Scientist: The target is a putative conserved protein of the DUF497 family, from Pseudomonadota. Where does the nanobody sit on it?

Target sequence: MVAPTLRKLLAAFTFCMHNKLMNIDFDPAKDAANREKHGVALSEAENMEWDTLWAFPDERKHYGEERMVGFAYIGLRLYCVVYTDRADARRVISLRKANTREMKRYAEA

Starting nanobody: EVQLVESGGGLVQAGGSLRLSCVASGIISSNTQLAWYRQPPGNERDWVATINRRMTPYADSVKGRFTVSRDNAKNTLYLQMNSLEPEDTATYYCWDNLRRIWGQGTLVTVSS

Here is the predicted structure of the unmutated complex.
Amino acid sequence: MVAPTLRKLLAAFTFCMHNKLMNIDFDPAKDAANREKHGVALSEAENMEWDTLWAFPDERKHYGEERMVGFAYIGLRLYCVVYTDRADARRVISLRKANTREMKRYAEA
Amino acid sequence: EVQLVESGGGLVQAGGSLRLSCVASGIISSNTQLAWYRQPPGNERDWVATINRRMTPYADSVKGRFTVSRDNAKNTLYLQMNSLEPEDTATYYCWDNLRRIWGQGTLVTVSS
């Protein structure tokens, strides 16, 4: 029997603590599109380590709402999330695994 | 139960300087992303600057004139504003990106 690694156990504990801090919602149509395009359900953002998120305004689009592009871990993998903040919830618009360039940038001090 | 309180706003002549403070009432991790926004009279709230452990990006309209910094021991975020212009007139707000809370704001008026 292969026991879970300490990192997986720590990630599960961290998920429990941090999941209580962020209310996430999303549009079901966006969720379907994200699964088709990226293979990731938008509900996975519930597992994101929001306390270490790096996020910046999306400067390439003009919207009625400010959209943010951010990077944070879900478990052992860095993800890129696009979201907008509303009074009651953080609305997730897209979610994908970060690429190698983004992972390197996140890791640099 | 963190609350953010901005201060340091006021009336200043064009070309002048002000330093704004945002004091958190509770402990904020040094990893937490904080930001300054501003709302000009009769307009929408605009992003000004962000600070986290690795980066401090600025809006193009304030680059080179504004500097954000934080003092984690004092739970305080600062905005140093130099070379102020009338277009910088706004209520300035502090934002905690994790808790999604705003401060009450501090008014800056830049006169010609």

Colleague: Across several strands and their adjoining loops. CDR1 meets target T52 and A55, CDR2 meets target W54, F56 and E108, and CDR3 reaches target W50, D51 and the stretch from Y83 to R90. Numbering is sequential along each chain, not an antibody scheme. All structures and binding effects here come from computer prediction, not laboratory measurement. Each step makes replacements in the incumbent, the best binder so far.

Scientist: Would you keep or drop L to Y at position 98?

Colleague: Keep it; predicted binding improves, making this the incumbent. Both side chains rest against target W50 and D51, while binder R100 loses its hydrogen bond to the target D88 backbone. The broader aromatic ring may cover that loop better.

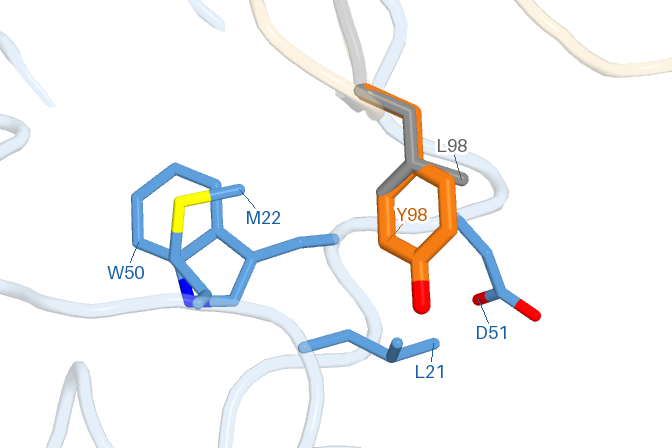
L to Y at position 98, with the old side chain gray, the new one orange, and target L21, M22, W50 and D51 blue. The close-ups each come from a single predicted structure, whose polar contacts are dashed; the text counts only contacts that most of the models share.

Scientist: Does T to I at position 50, with N to D at 52, weaken or strengthen the grip?

Colleague: It weakens the predicted grip. Binder position 50 goes from grazing target A55 to leaning on target P57, while binder D52 only brushes target W54. Binder D46 also ends up near target E66, a possible source of repulsion.

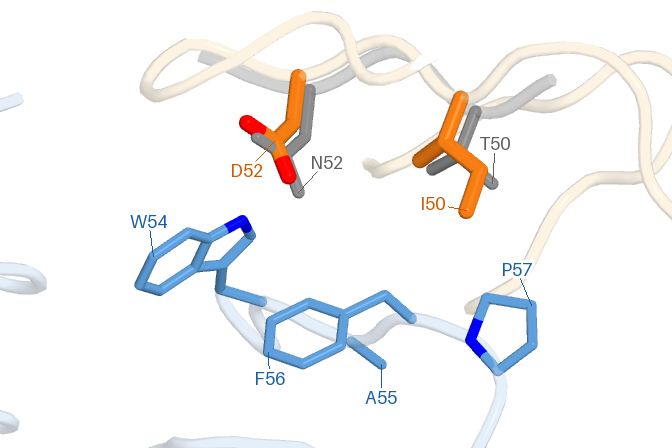
T to I at position 50 and N to D at 52, beside target W54, A55, F56 and P57.

Scientist: Would M to R at position 55, with P to M at 57, mature affinity?

Colleague: No, computed affinity erodes. Binder M57 finds target F56, where proline has no lasting partner. Binder R55 keeps target W54 and adds A109, but approaches target R105. Those like charges may cost something, though neither replacement is isolated here.

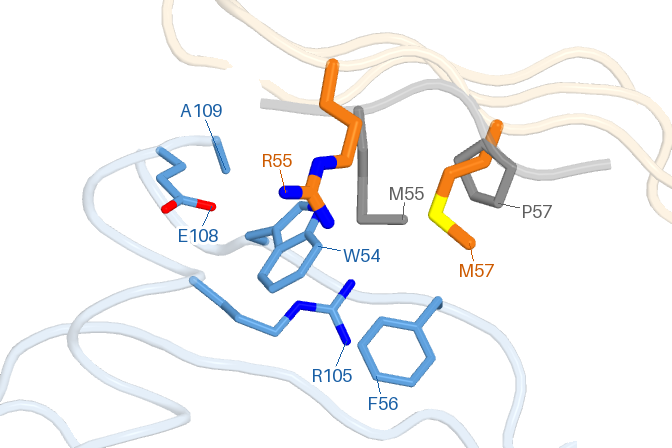
M to R at position 55 and P to M at 57, near target W54, F56, R105 and A109.

Scientist: Keep or drop T to I at position 32 plus N to Y at 97?

Colleague: Drop it; modelled binding suffers greatly. Binder I32 sits more fully against target D51. Binder Y97 retains the backbone hydrogen bond to target R90 but trades the bond to target Y83 for contact with M68, plausibly a poor exchange.

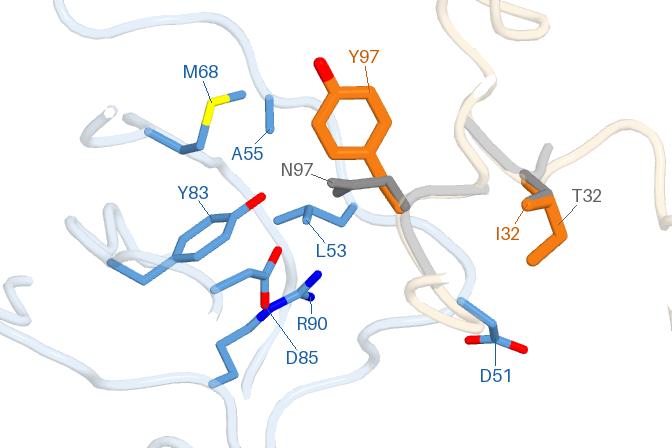
N to Y at position 97 and T to I at 32, with target D51, M68, Y83 and R90.

Scientist: How does the grip respond to R to T at both positions 54 and 100?

Colleague: It is predicted to weaken sharply, and the binder cannot be placed reliably. In the incumbent, binder R54 touches target A109 and binder R100 forms a salt bridge with target D85. Short, neutral threonines probably cannot substitute.

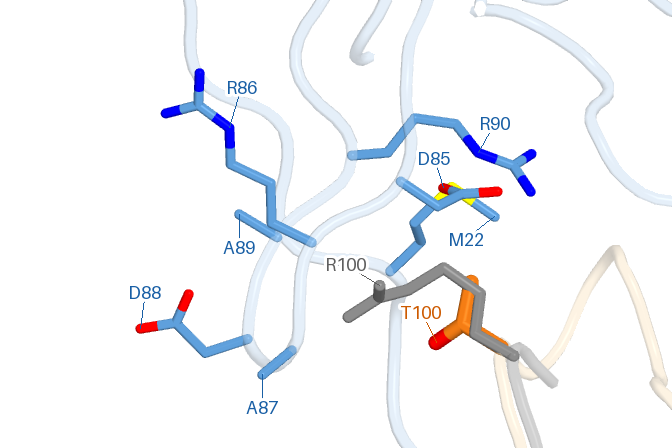
R to T at position 100, near target M22, D85, R86 and R90.

Scientist: Is it affinity-maturing to combine Q to L at position 33, N to T at 52 and W to Y at 95?

Colleague: No, expected affinity falls steeply, with no dependable bound arrangement. Leucine cannot reproduce the side-chain hydrogen bond from binder Q33 to the target A55 backbone. Binder N52 and W95 only skim the target, but their replacements could also contribute.

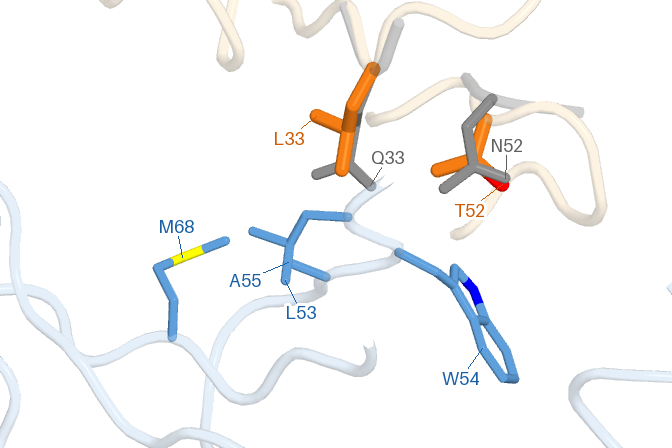
Q to L at position 33 and N to T at 52, overlaid on the earlier pose beside target L53, W54, A55 and M68.

Scientist: Would you keep T to I at position 50, N to D at 52 and P to M at 57 together?

Colleague: Yes; predicted binding improves, and all three enter the incumbent. Binder I50 settles on target P57, and binder M57 on target F56 and P57, a patch the old residues hardly use. The first two replacements lose without methionine, so it tips this combination, probably through added hydrophobic contact.

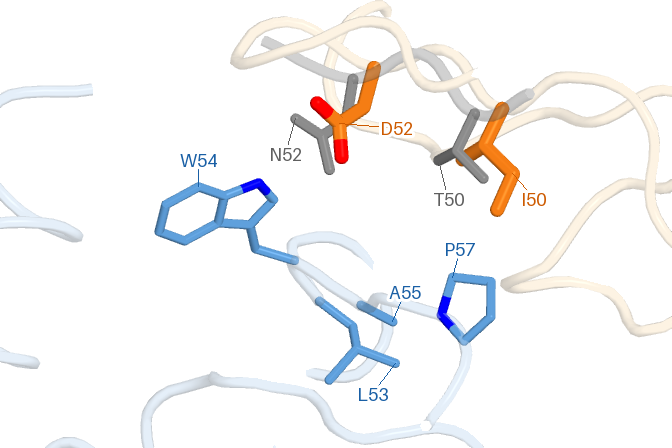
N to D at position 52 and T to I at 50, with target L53, W54, A55 and P57.

Scientist: Does N to Y at position 31, with Q to F at 33, tighten or loosen the hold?

Colleague: It loosens the modelled hold greatly, leaving the placement uncertain. Binder N31 ordinarily lies against target T52, and binder Q33 bonds to target A55. Two aromatic rings may crowd this region, and phenylalanine cannot supply that bond.

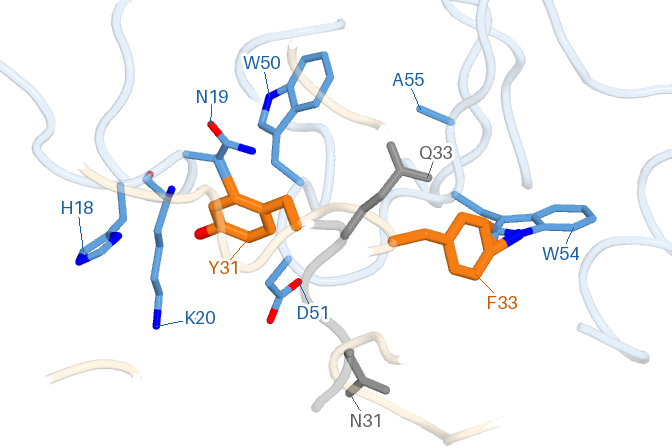
Q to F at position 33 and N to Y at 31, with target H18, W50, D51, W54 and A55.

Scientist: Would affinity mature with D to V at position 52, Y to A at 98 and R to E at 100?

Colleague: No, predicted affinity erodes severely, and the binder sits differently. Its V52 moves to target Y73, its A98 leaves the target W50 patch for M103 and K104, and its E100 has no stable partner. Reversing the charge facing target D85 is one likely contributor.

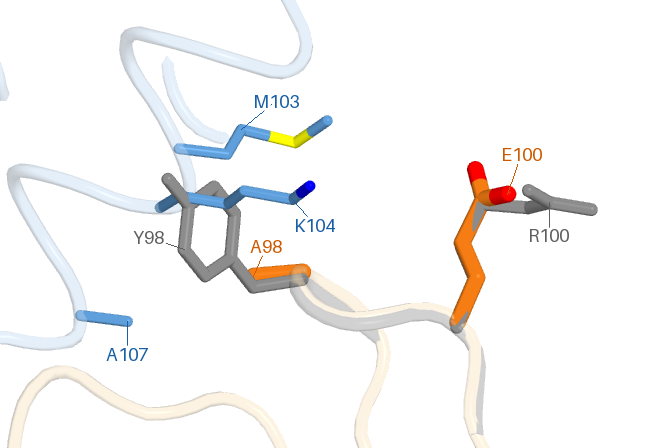
R to E at position 100 and Y to A at 98, with the old binder overlaid on the new pose near target M103, K104 and A107.

Scientist: Keep or drop N to K at position 31 with N to Q at 97?

Colleague: Drop it; computed binding suffers. Binder K31 still meets target T52. Binder Q97 keeps its bonds to target R90 but exchanges target Y83 for the W50 backbone and contact with L53. The shorter amide may fit Y83 better.

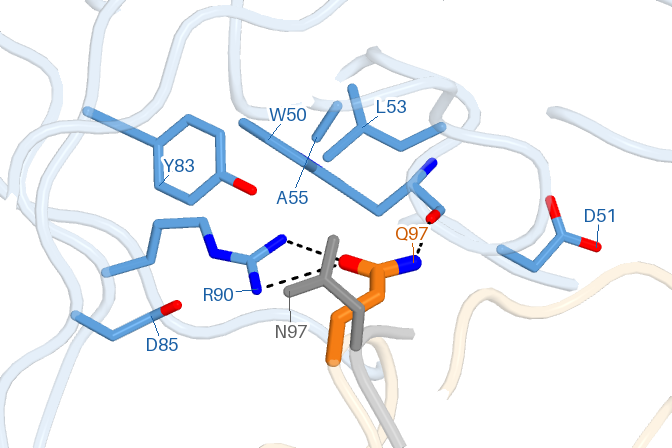
N to Q at position 97, among target W50, L53, Y83 and R90.

Scientist: Is the grip stronger or weaker with N to Y at position 31, R to K at 54 and Y to P at 98?

Colleague: Far weaker in the prediction, which yields no trustworthy complex. This removes the binder arginine that bonds to the backbone of target Y106 and A109, and the ring covering target M22, W50 and D51. Proline might also distort CDR3, but the causes cannot be separated.

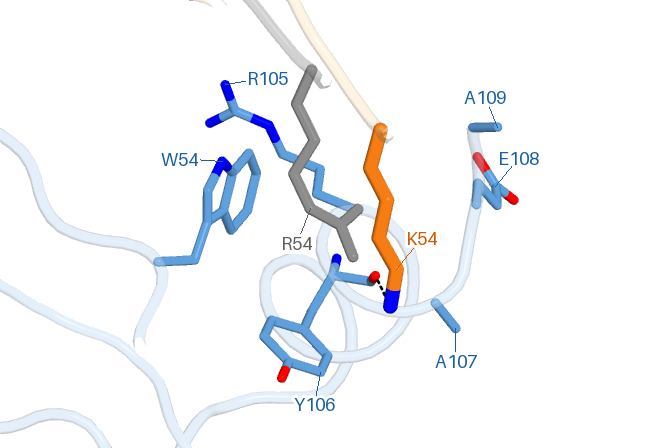
R to K at position 54, beside target W54, Y106 and A109.

Scientist: Would R to T at position 54 alone count as affinity-maturing?

Colleague: No, modelled affinity drops heavily. Threonine loses arginine's contacts with target W54, Y106 and A109, presumably lacking the reach. New hydrogen bonds, from binder D52 to target W54 and binder Y98 to target H18, do not compensate.

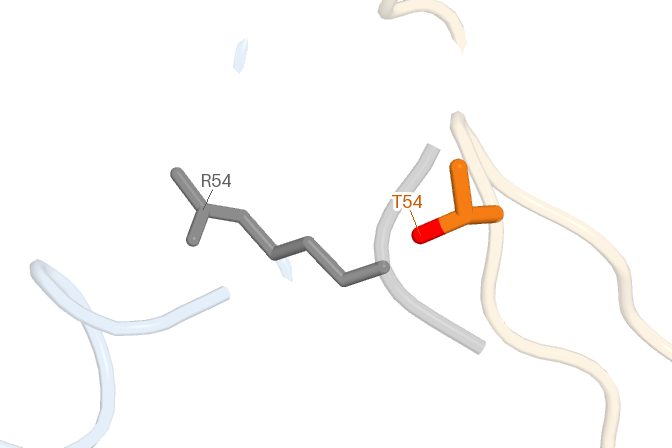
R to T at position 54, with the old binder overlaid on the new pose and no target residue near enough to draw.

Scientist: Would you keep T to R at position 32, I to V at 50 and M to R at 55?

Colleague: No; expected binding suffers. Binder R32 only grazes target D51, as threonine does. Binder V50 leaves target P57 for W54, and binder R55 leaves target F56 for Y106 and A109. Thinner coverage of target F56 and P57 may be the cost.

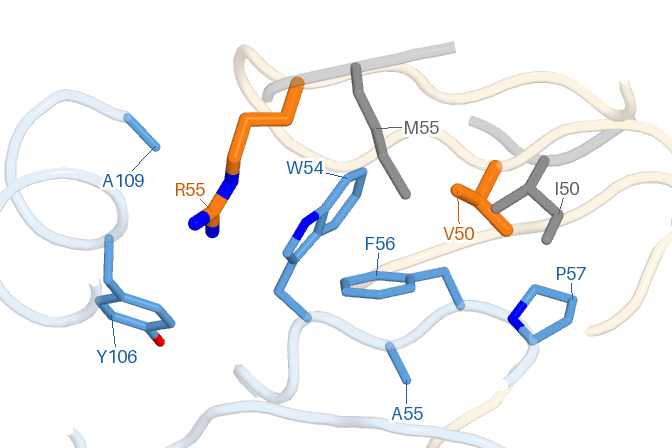
M to R at position 55 and I to V at 50, with target W54, F56, P57, Y106 and A109.

Scientist: Does R to D at position 100 weaken or strengthen the grip?

Colleague: It weakens the predicted grip drastically, and no convincing placement emerges. Arginine pairs with target D85, bonds to the target R86 backbone and lies along target M22, A89 and R90. Aspartate is much shorter and probably repels D85.

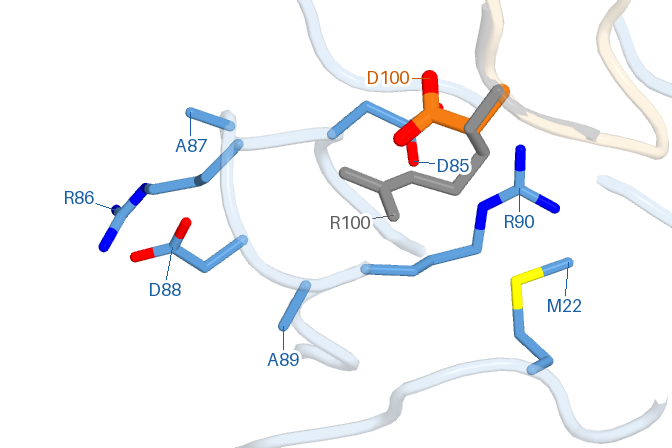
R to D at position 100, overlaid on the earlier pose beside target M22, D85, R86 and R90.

Scientist: Does M to R at position 55 by itself mature affinity?

Colleague: No, computed affinity stays about flat, so the incumbent stands. Binder R55 gives up target F56, gains A109 and bonds to the target Y106 backbone, while binder R54 loses its own bond there. The gains and losses seem to cancel.

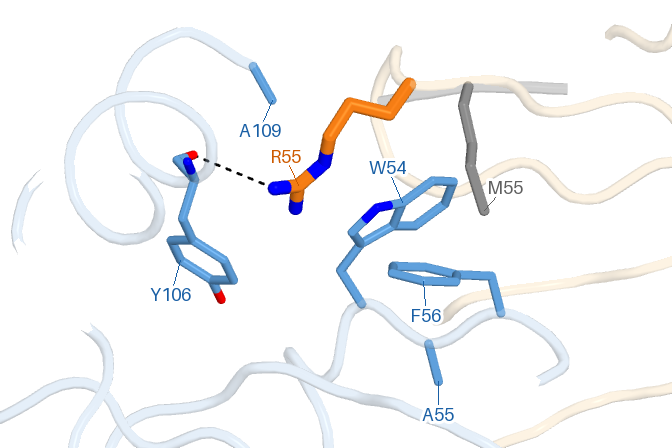
M to R at position 55, near target W54, F56, Y106 and A109.

Scientist: Keep or drop N to D at position 97?

Colleague: Drop it; predicted binding suffers badly, with the binder's position unresolved. Asparagine hydrogen-bonds to target Y83 and R90. Aspartate has nearly the same shape, suggesting that the lost hydrogen-bond donor, or a negative charge near target D85, is responsible.

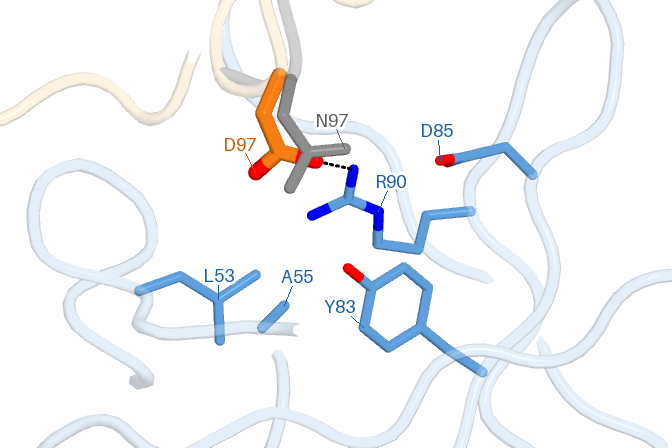
N to D at position 97, beside target Y83, D85 and R90.

Scientist: What does R to I at position 54 do to the grip?

Colleague: It weakens the modelled grip greatly, and the complex becomes uncertain. Like threonine, isoleucine is short and uncharged, and apparently cannot replace arginine's bonds to the backbone of target Y106 and A109.

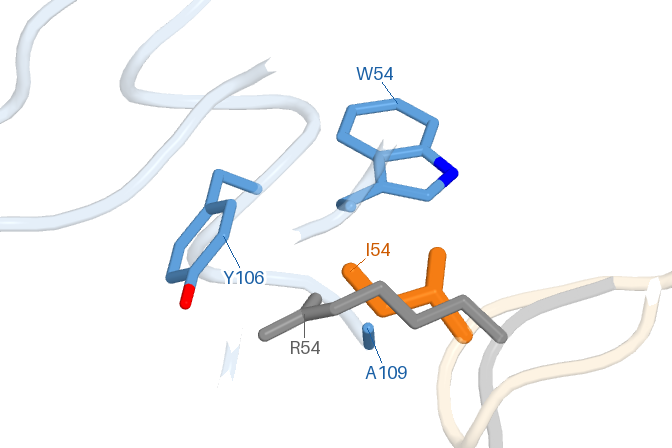
R to I at position 54, with target W54, Y106 and A109.

Scientist: Would D to P at position 52, with R to K at 54, be affinity-maturing?

Colleague: Yes, predicted affinity matures, and both join the incumbent. Binder P52 nestles against target W54 and A109, where aspartate makes only glancing contact. Binder K54 merely brushes target E108 and A109, but binder R53 now bonds to the target Y106 backbone, seemingly inheriting the old arginine's role. Neither replacement can be credited alone.

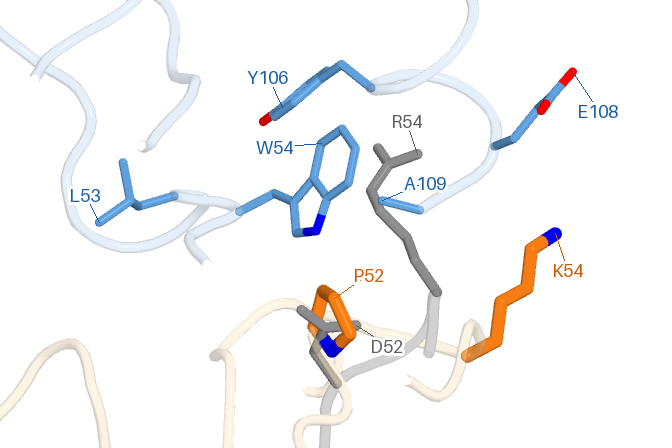
R to K at position 54 and D to P at 52, near target W54, Y106, E108 and A109.

Scientist: Would you keep R to K at both positions 53 and 100?

Colleague: No; computed binding suffers greatly. Binder K53 loses the bonds to the backbone of target T52 and Y106. Binder K100 retains the salt bridge with target D85 but no longer lies against target R90. Positive charge alone appears insufficient at one or both positions.

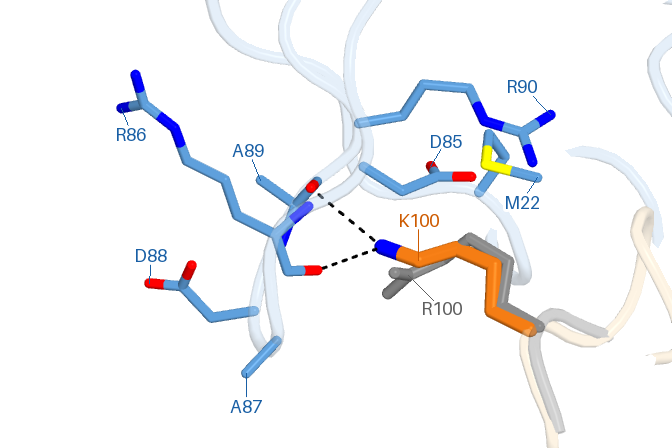
R to K at position 100, with target M22, D85, R86, A89 and R90.

Scientist: Which design comes out best overall?

Colleague: The one carrying T to I at position 50, N to P at 52, R to K at 54, P to M at 57 and L to Y at 98. It is predicted to bind far better than the start, with a confidently modelled interface.

Final nanobody: EVQLVESGGGLVQAGGSLRLSCVASGIISSNTQLAWYRQPPGNERDWVAIIPRKMTMYADSVKGRFTVSRDNAKNTLYLQMNSLEPEDTATYYCWDNYRRIWGQGTLVTVSS

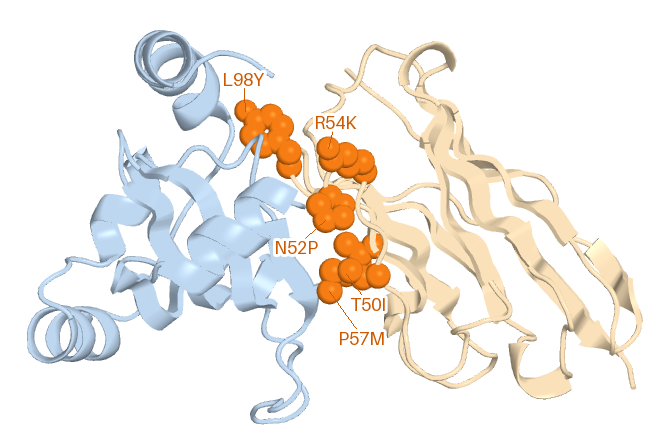
The whole final complex, with the target pale blue, the binder pale orange and side chains differing from the start as orange spheres.

Scientist: What does this target want from a binder?

Colleague: In CDR3, the predictions favor arginine at 100 for target D85 and the neighboring backbone, asparagine at 97 for target Y83 and R90, and tyrosine at 98 over target W50 and D51.

In CDR2, they favor an arginine reaching the backbone around target Y106, either from binder position 54 or, alongside P52 and K54, from 53. Nonpolar side chains at binder positions 50, 52, 55 and 57 cover target W54, F56 and P57, though their benefit depends on the combination, and 55 can tolerate arginine. Binder Q33 looks worth retaining for its bond to target A55, although it is only ever replaced along with other residues.

The predictions argue against acidic residues at binder positions 97 and 100, short side chains at 54 while it anchors the loop, paired aromatics at 31 and 33, and lysine in place of both anchoring arginines.